Target, the energy transducer TonB from Trinickia (possibly a single domain of it): MAKQPPSASASSSAIPEHQASAVVASEAQTEPIFNAAYLHNPAPDYPPMALQRRWEGTVLLKVRVLADGRAEQVTVITSSGHASLDDAAVQAVTAWRFIPARRAGEAIDGWVHVPLVFKAE

Starting nanobody: QVQLVESGGGLVQAGGSLRLSCAASGRTFSIFTVGWFRQAPGKERDIVAAIGWATGSTYYADSVKGRFTISRDNAKNTVYLQMNSLKPEDTAVYYCNAPLLTVRRGRLEESWGQGTQVTVSS

Modelled complex:
Amino acid sequence: MAKQPPSASASSSAIPEHQASAVVASEAQTEPIFNAAYLHNPAPDYPPMALQRRWEGTVLLKVRVLADGRAEQVTVITSSGHASLDDAAVQAVTAWRFIPARRAGEAIDGWVHVPLVFKAE
Amino acid sequence: QVQLVESGGGLVQAGGSLRLSCAASGRTFSIFTVGWFRQAPGKERDIVAAIGWATGSTYYADSVKGRFTISRDNAKNTVYLQMNSLKPEDTAVYYCNAPLLTVRRGRLEESWGQGTQVTVSS
């Protein structure tokens, strides 16, 4: 009676194969990149009324980047405290280009955080 | 404001190793993806490697895969680039940069340090 059908054995068999595949995929997976100069990503416009009122802040965006390097979804994770600054950031970043995420050398859809600091002078 | 300062460059023979350091100051270092870039004379600044803040995921340019390793120590606010098996074509000024972009009066300002020179002799 050498056959034991332990749940651990099935889990172990699945875990090693899935774990090995997941580890390889995770080690090969990268995040999208947006700050390389050759991407030519344009600045958000500083809203004129926000400049006049000296509104400042950091907008943190979460961006879904498609395998072709374009932004599909741009979401404000942390507001600057001012909707006009947040909106300017979203509008600009939606038009940005990215180096896409990669897994095992192939471009894939991925997510990246994009922080933008607005400073009034 | 986050400031990044590069160090660790030098002159090394082909096949040698160097470790570059990118020291950050500021409260928010741990929320930025940090990249290493290089610029050889007469060429554009190219990305070499990057490390993500959330997952520690890494990116390597094909020309350096298997030879360079990017890592970070969040307690020391420092990102490292371990460069092994160096070749003369790795000769460049190396810069580290975070994707913190400052918007001023309709301008987007990037801040690059002075970099650190790596020279690989044949």

The site on the target comprised a loop and short helix from Thr30 to Tyr38, the loop from Asn41 to Tyr46, and a strand from Val112 to Phe118 leading to Lys119 and Glu121. Trp96, Ile99 and Arg102 also contributed. All structures and binding outcomes here were estimated by computation, and none was measured. Nanobody numbering is sequential, and edits always refer to the nanobody.

The first variant combined Leu101Ala and Val103Pro in CDR3. The starting nanobody could not be placed reliably, so neither old residue had known partners. The predicted effect was negative. The variant had no dependable placement either, leaving no contacts to explain why.

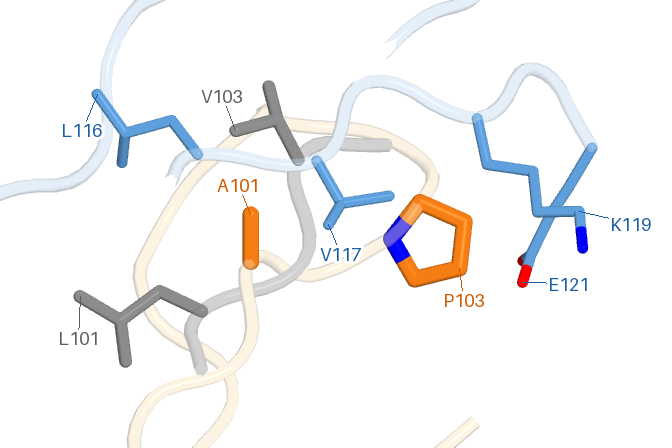
Leu101Ala and Val103Pro near target Leu116, Val117 and Lys119, with old side chains gray, new ones orange and target residues blue. Only one of the repeated predictions is pictured each time, with dashes for its possible hydrogen bonds; the discussion ignores those that don't recur across predictions.

Tyr59Arg changed a CDR2 residue whose partners were likewise unknown. Predicted affinity was much higher, and this became the working design. The nanobody now had a defined pose, with Arg59 against target Thr30, Ile33 and Arg102 and hydrogen-bonded to the backbone of target Pro100. That anchorage apparently outweighed the proximity of two positive charges.

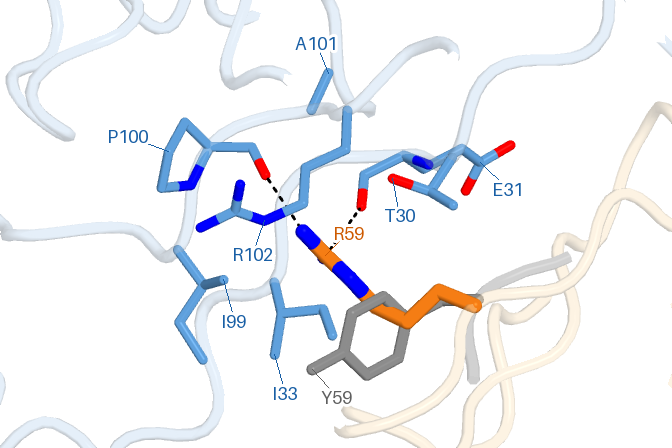
Tyr59Arg with target Thr30, Ile33, Pro100 and Arg102.

Ser57Arg, Pro99Ile and Leu101Gly came together. Ser57 had hydrogen-bonded to the target's Gln29 backbone, and Pro99 had rested on target Phe34 and Asn35. Leu101 had contacted target Phe34, Ala36, Trp96 and Leu116 while pairing backbones with Val117. The modelled interface deteriorated sharply, and the pose became uncertain. Stripping the leucine from a hydrophobic patch was a plausible cause, though not an isolated one.

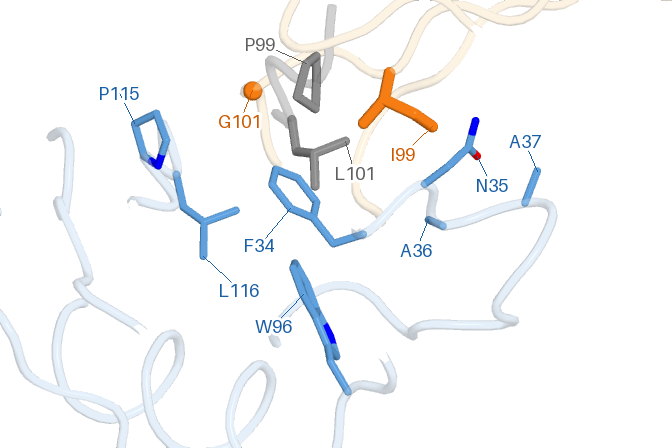
Pro99Ile and Leu101Gly with target Phe34, Asn35, Trp96 and Leu116.

Thr33Ser, in CDR1, was paired with the reversion Arg59Tyr. Thr33 had hydrogen-bonded to target Glu31, while Arg59 had provided the anchorage around target Pro100. The pair was predicted to impair binding severely. No reliable pose remained, unsurprisingly for what was nearly the starting sequence.

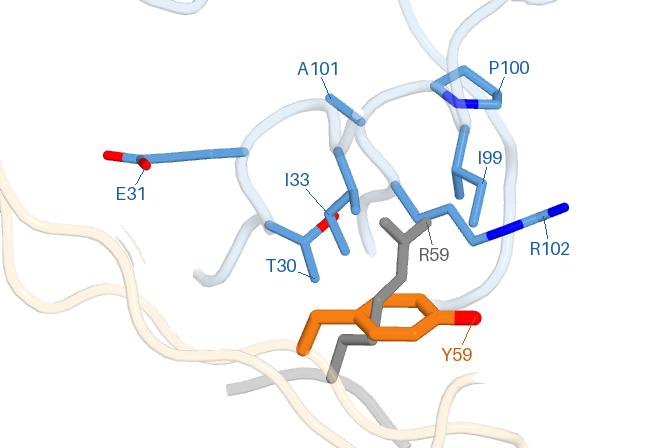
Arg59Tyr with target Thr30, Ile33, Pro100 and Arg102.

Pro99Glu and Leu101Phe replaced the two CDR3 residues that shared target Phe34. Predicted affinity was far lower, with no settled placement. Burying a charge or accommodating a rigid ring could each have been costly.

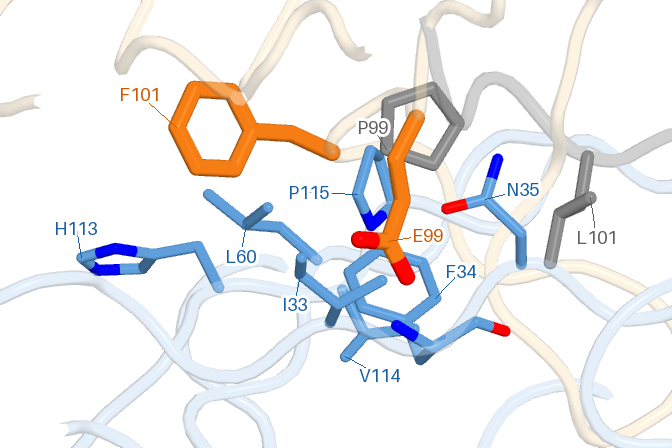
Pro99Glu and Leu101Phe with target Phe34, Asn35 and Pro115.

Pro99Asn alone altered the residue lying on target Phe34 and Asn35. The predicted effect was strongly negative, and the pose was lost. In this Arg59 background, the proline's rigidity may have helped hold CDR3 in position.

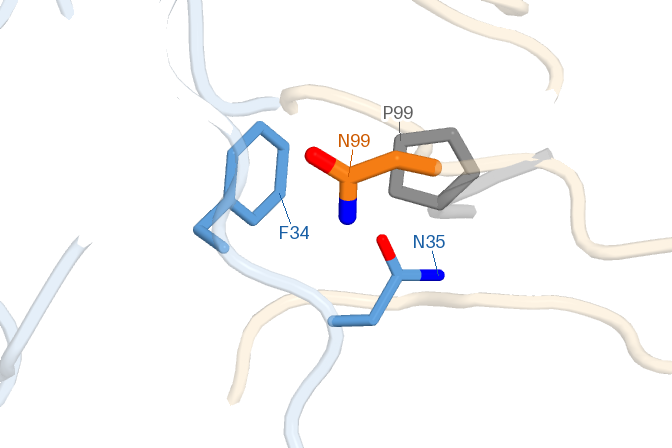
Pro99Asn with target Phe34 and Asn35.

The next variant carried Gly52Glu in CDR2 and Arg107Gln in CDR3. Gly52 had grazed target Glu31, and Arg107 had formed a salt bridge with target Glu121. The modelled interface deteriorated badly and could no longer be defined. Electrostatics offered one reading, since an acid arrived beside one glutamate while the other lost a positive partner.

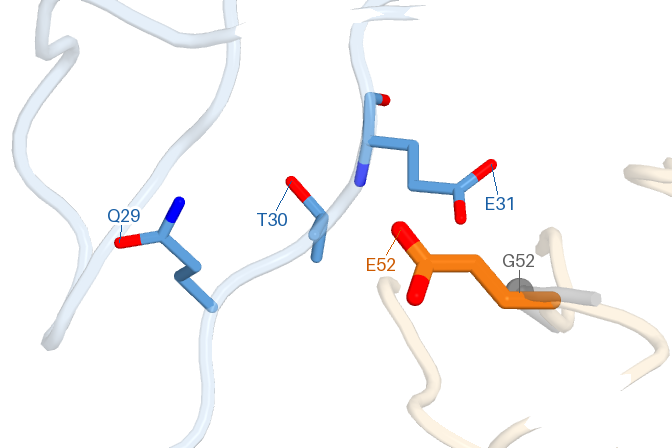
Gly52Glu with target Gln29, Thr30 and Glu31.

Phe32Tyr and Thr102Leu changed a CDR1 ring resting on target Pro115 and a CDR3 residue against target Lys119. Together they were predicted to impair binding greatly. With no trustworthy pose, the contacts could not show which edit mattered.

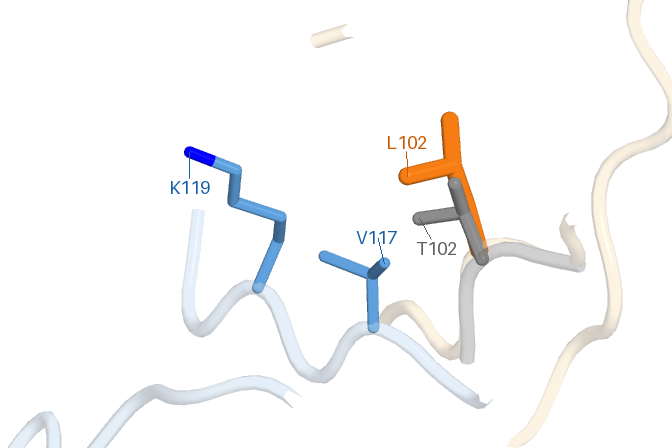
Thr102Leu with target Val117 and Lys119.

Trp53Arg, Pro99Asp and Arg104Gly followed. Trp53, in CDR2, had only brushed target Glu31 and His113, Pro99 had lain on target Phe34 and Asn35, and Arg104 had leaned on target Lys119 and Glu121. Predicted affinity was much lower, and the placement became unreliable. Two of the edits made CDR3 more acidic and more flexible, which may have unsettled it.

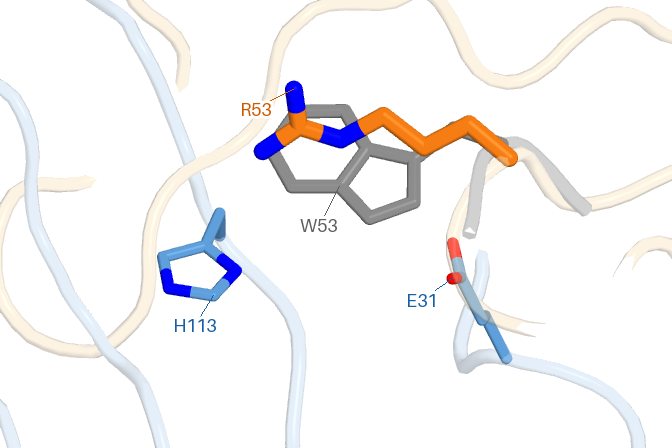
Trp53Arg with target Glu31 and His113.

Arg59Tyr and Pro99Asn were then combined, changing both the anchor near target Pro100 and the proline on target Phe34 and Asn35. The modelled interface improved greatly, and this became the working design. Tyr59 lay against target Ile99, while Asn99 kept the proline's partners and added a hydrogen bond to the target's Ala36 backbone. Nanobody Phe32 reached target Phe34, and Thr33 traded its bond to target Glu31 for one to the Phe34 backbone. Hydrogen bonds from nanobody Asp46 and Ser57 to target Tyr38 and Gln29 disappeared.

This design differed from the start only by Pro99Asn, so the same edit was predicted to help alongside Tyr59 and harm alongside Arg59. The two positions probably had to support the same seating on the target.

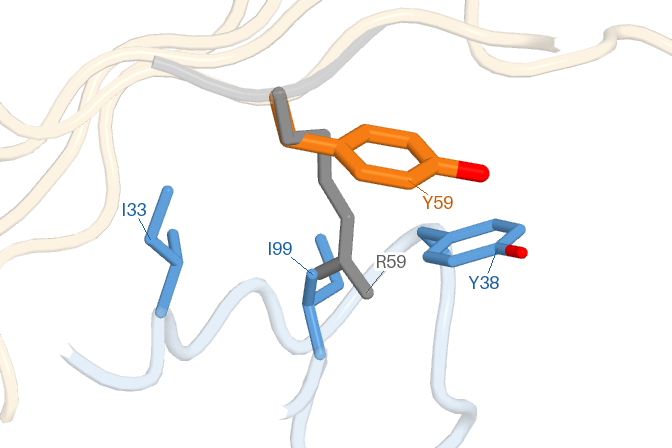
Arg59Tyr with target Ile33, Tyr38 and Ile99.

Phe32Trp, Val103Ser and Gly106Trp came next. Phe32 had contacted target Phe34 and Pro115, and Gly106 had skimmed target Ala43. Val103 had sat on target Pro44 and Phe118 while pairing backbones with Val117 and Lys119. The predicted effect was heavily negative, leaving no dependable pose. Serine would cover the hydrophobic surface poorly, and either tryptophan might have crowded the interface.

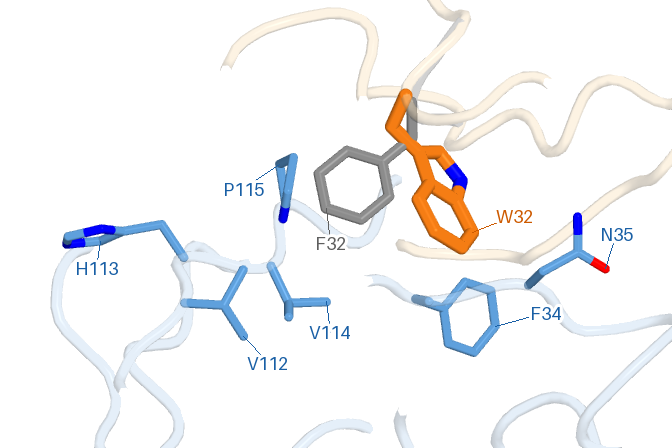
Phe32Trp with target Phe34, His113 and Pro115.

Leu101Ala, Thr102Met and Glu110Trp all fell in CDR3. Leu101 had nestled among target Phe34, Trp96, Pro115 and Leu116, Thr102 had touched target Val117 and Lys119, and Glu110 had just reached target Ala37. Predicted affinity was far lower. The pose shifted, with Ala101 retaining only the backbone bond to target Val117 and Met102 only target Lys119. Trp110 found target Phe34 and Asn35, but nanobody Phe32 and Thr33 lost their hold on Phe34. The new contacts seemingly could not compensate for the emptied hydrophobic patch.

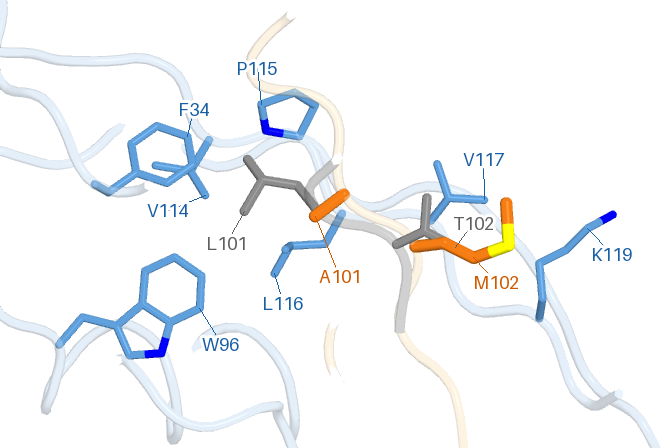
Leu101Ala and Thr102Met with target Phe34, Trp96, Val117 and Lys119.

Phe32Tyr and Thr33Ser changed the ring on target Phe34 and Pro115, and the threonine that touched target Ile33 and bonded to the Phe34 backbone. Predicted affinity was essentially unchanged. Tyr32 added a hydrogen bond to the target's His113 backbone, while Ser33 kept its bond but lost Ile33. A small gain and a small loss may have cancelled.

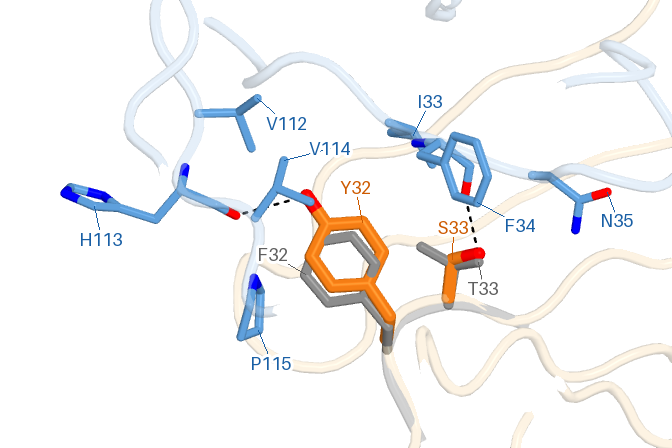
Phe32Tyr and Thr33Ser with target Ile33, Phe34, His113 and Pro115.

Phe32Tyr was also tried with Gly52Asn and Thr55Ser in CDR2. Phe32 had rested on target Phe34 and Pro115, Gly52 had lacked a steady partner, and Thr55 had hardly reached target Glu31. The trio was predicted to improve binding and became the working design. Tyr32 again bonded to the target's His113 backbone, Asn52 and Ser55 both bonded to target Glu31, and Leu101 gained target Val114. Neutral donors plausibly suited that carboxylate, although no single edit could take the credit.

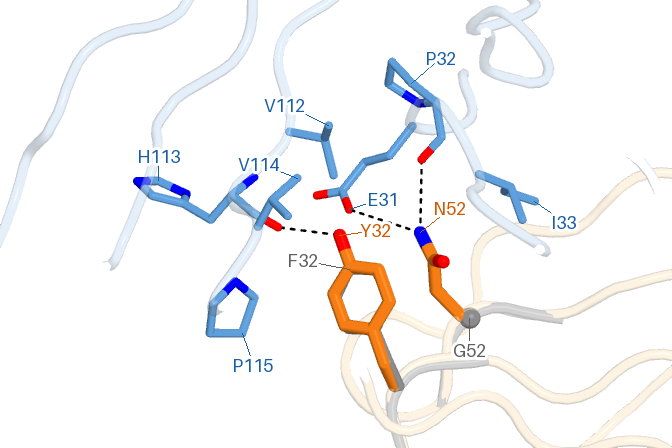
Phe32Tyr and Gly52Asn with target Glu31, His113 and Pro115.

Ser55Glu replaced one of those donors to target Glu31. The predicted effect was negligible, and the working design kept its serine. Glu55 lay against the target glutamate despite their like charges, suggesting that the serine's bond contributed little.

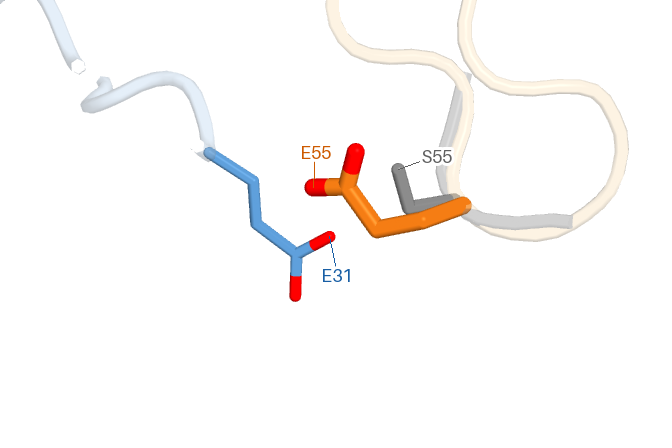
Ser55Glu with target Glu31.

Leu101Met changed the side chain among target Phe34, Trp96, Val114, Pro115 and Leu116. The modelled interface held about level, and leucine stayed. Met101 kept Phe34, Trp96 and the backbone bond to target Val117 but lost the other three partners. A flexible hydrophobic chain of similar size apparently sufficed.

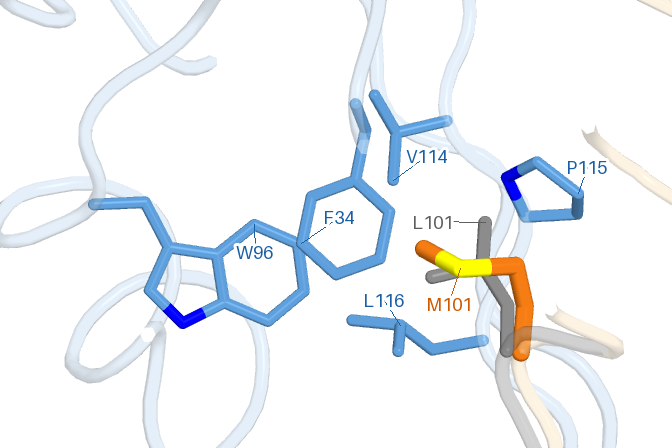
Leu101Met with target Phe34, Trp96, Val114 and Leu116.

Thr33Ser, Leu101Trp and Arg105Leu altered, respectively, a bond to the target's Phe34 backbone, the occupant of the hydrophobic patch and a salt bridge to target Glu121. They were predicted to impair binding severely. Ser33 kept its bond, but Trp101 lost target Phe34 and Trp96 while staying against the strand. Leu105 met target Leu51 instead of Glu121, and Tyr32 lost target His113 and Pro115. Since Ser33 had been tolerated alongside Tyr32, the oversized ring and missing salt bridge were the likelier causes.

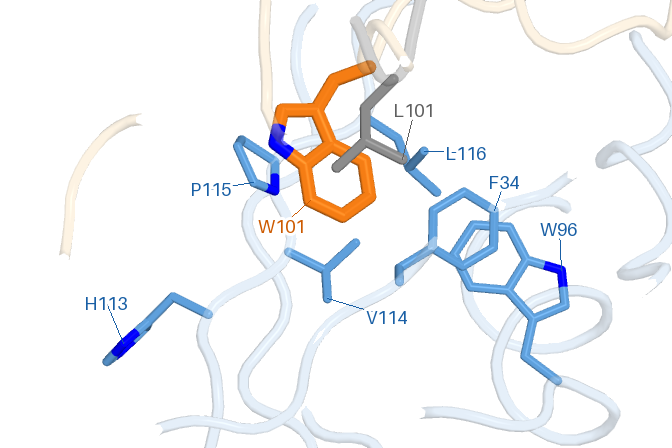
Leu101Trp with target Phe34, Trp96, Pro115 and Leu116.

Leu108Met changed a CDR3 residue lying on target Phe34, Ala43 and Trp96. Predicted affinity stayed about the same, and the edit was not kept. Met108 retained all three partners and added target Pro44, while Thr102 lost target Val117. Either side chain seemed to cover this surface adequately.

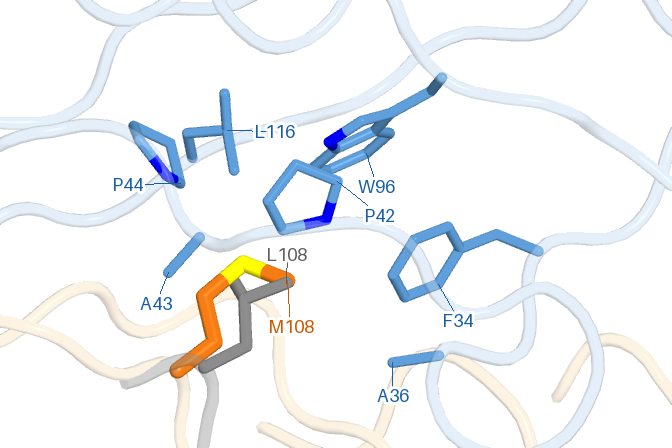
Leu108Met with target Phe34, Ala43, Pro44 and Trp96.

The best design overall carried Phe32Tyr, Gly52Asn, Thr55Ser and Pro99Asn. It had a confidently modelled interface and much higher predicted affinity than the start.

Final nanobody: QVQLVESGGGLVQAGGSLRLSCAASGRTFSIYTVGWFRQAPGKERDIVAAINWASGSTYYADSVKGRFTISRDNAKNTVYLQMNSLKPEDTAVYYCNANLLTVRRGRLEESWGQGTQVTVSS

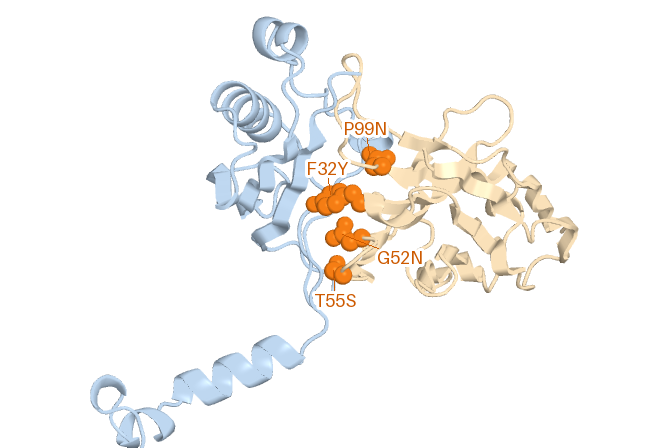
The final complex, with the target pale blue, the nanobody pale orange and side chains that differ from the start as orange spheres.

Against this target, the predictions favor a CDR3 that pairs backbones with target Val117 and Lys119 through binder positions 101 and 103. Leucine or methionine at binder positions 101 and 108 covers target Phe34 and Trp96, while Val103 covers target Pro44 and Phe118. Binder Asn99 reaches the target's Ala36 backbone and is favored in company with Tyr59. Around this core, the favored design places Tyr32 on target Phe34 and Pro115, a small hydroxyl at binder position 33 by the Phe34 backbone, Asn52 at target Glu31 and Arg105 at target Glu121. Binder position 55 appears tolerant.

The predictions disfavor pairing Asn99 with Arg59. They also caution against very small or aromatic residues at binder position 101, a polar residue or proline at 103, and removing the arginines facing target Glu121, although those changes were only ever tested alongside other edits.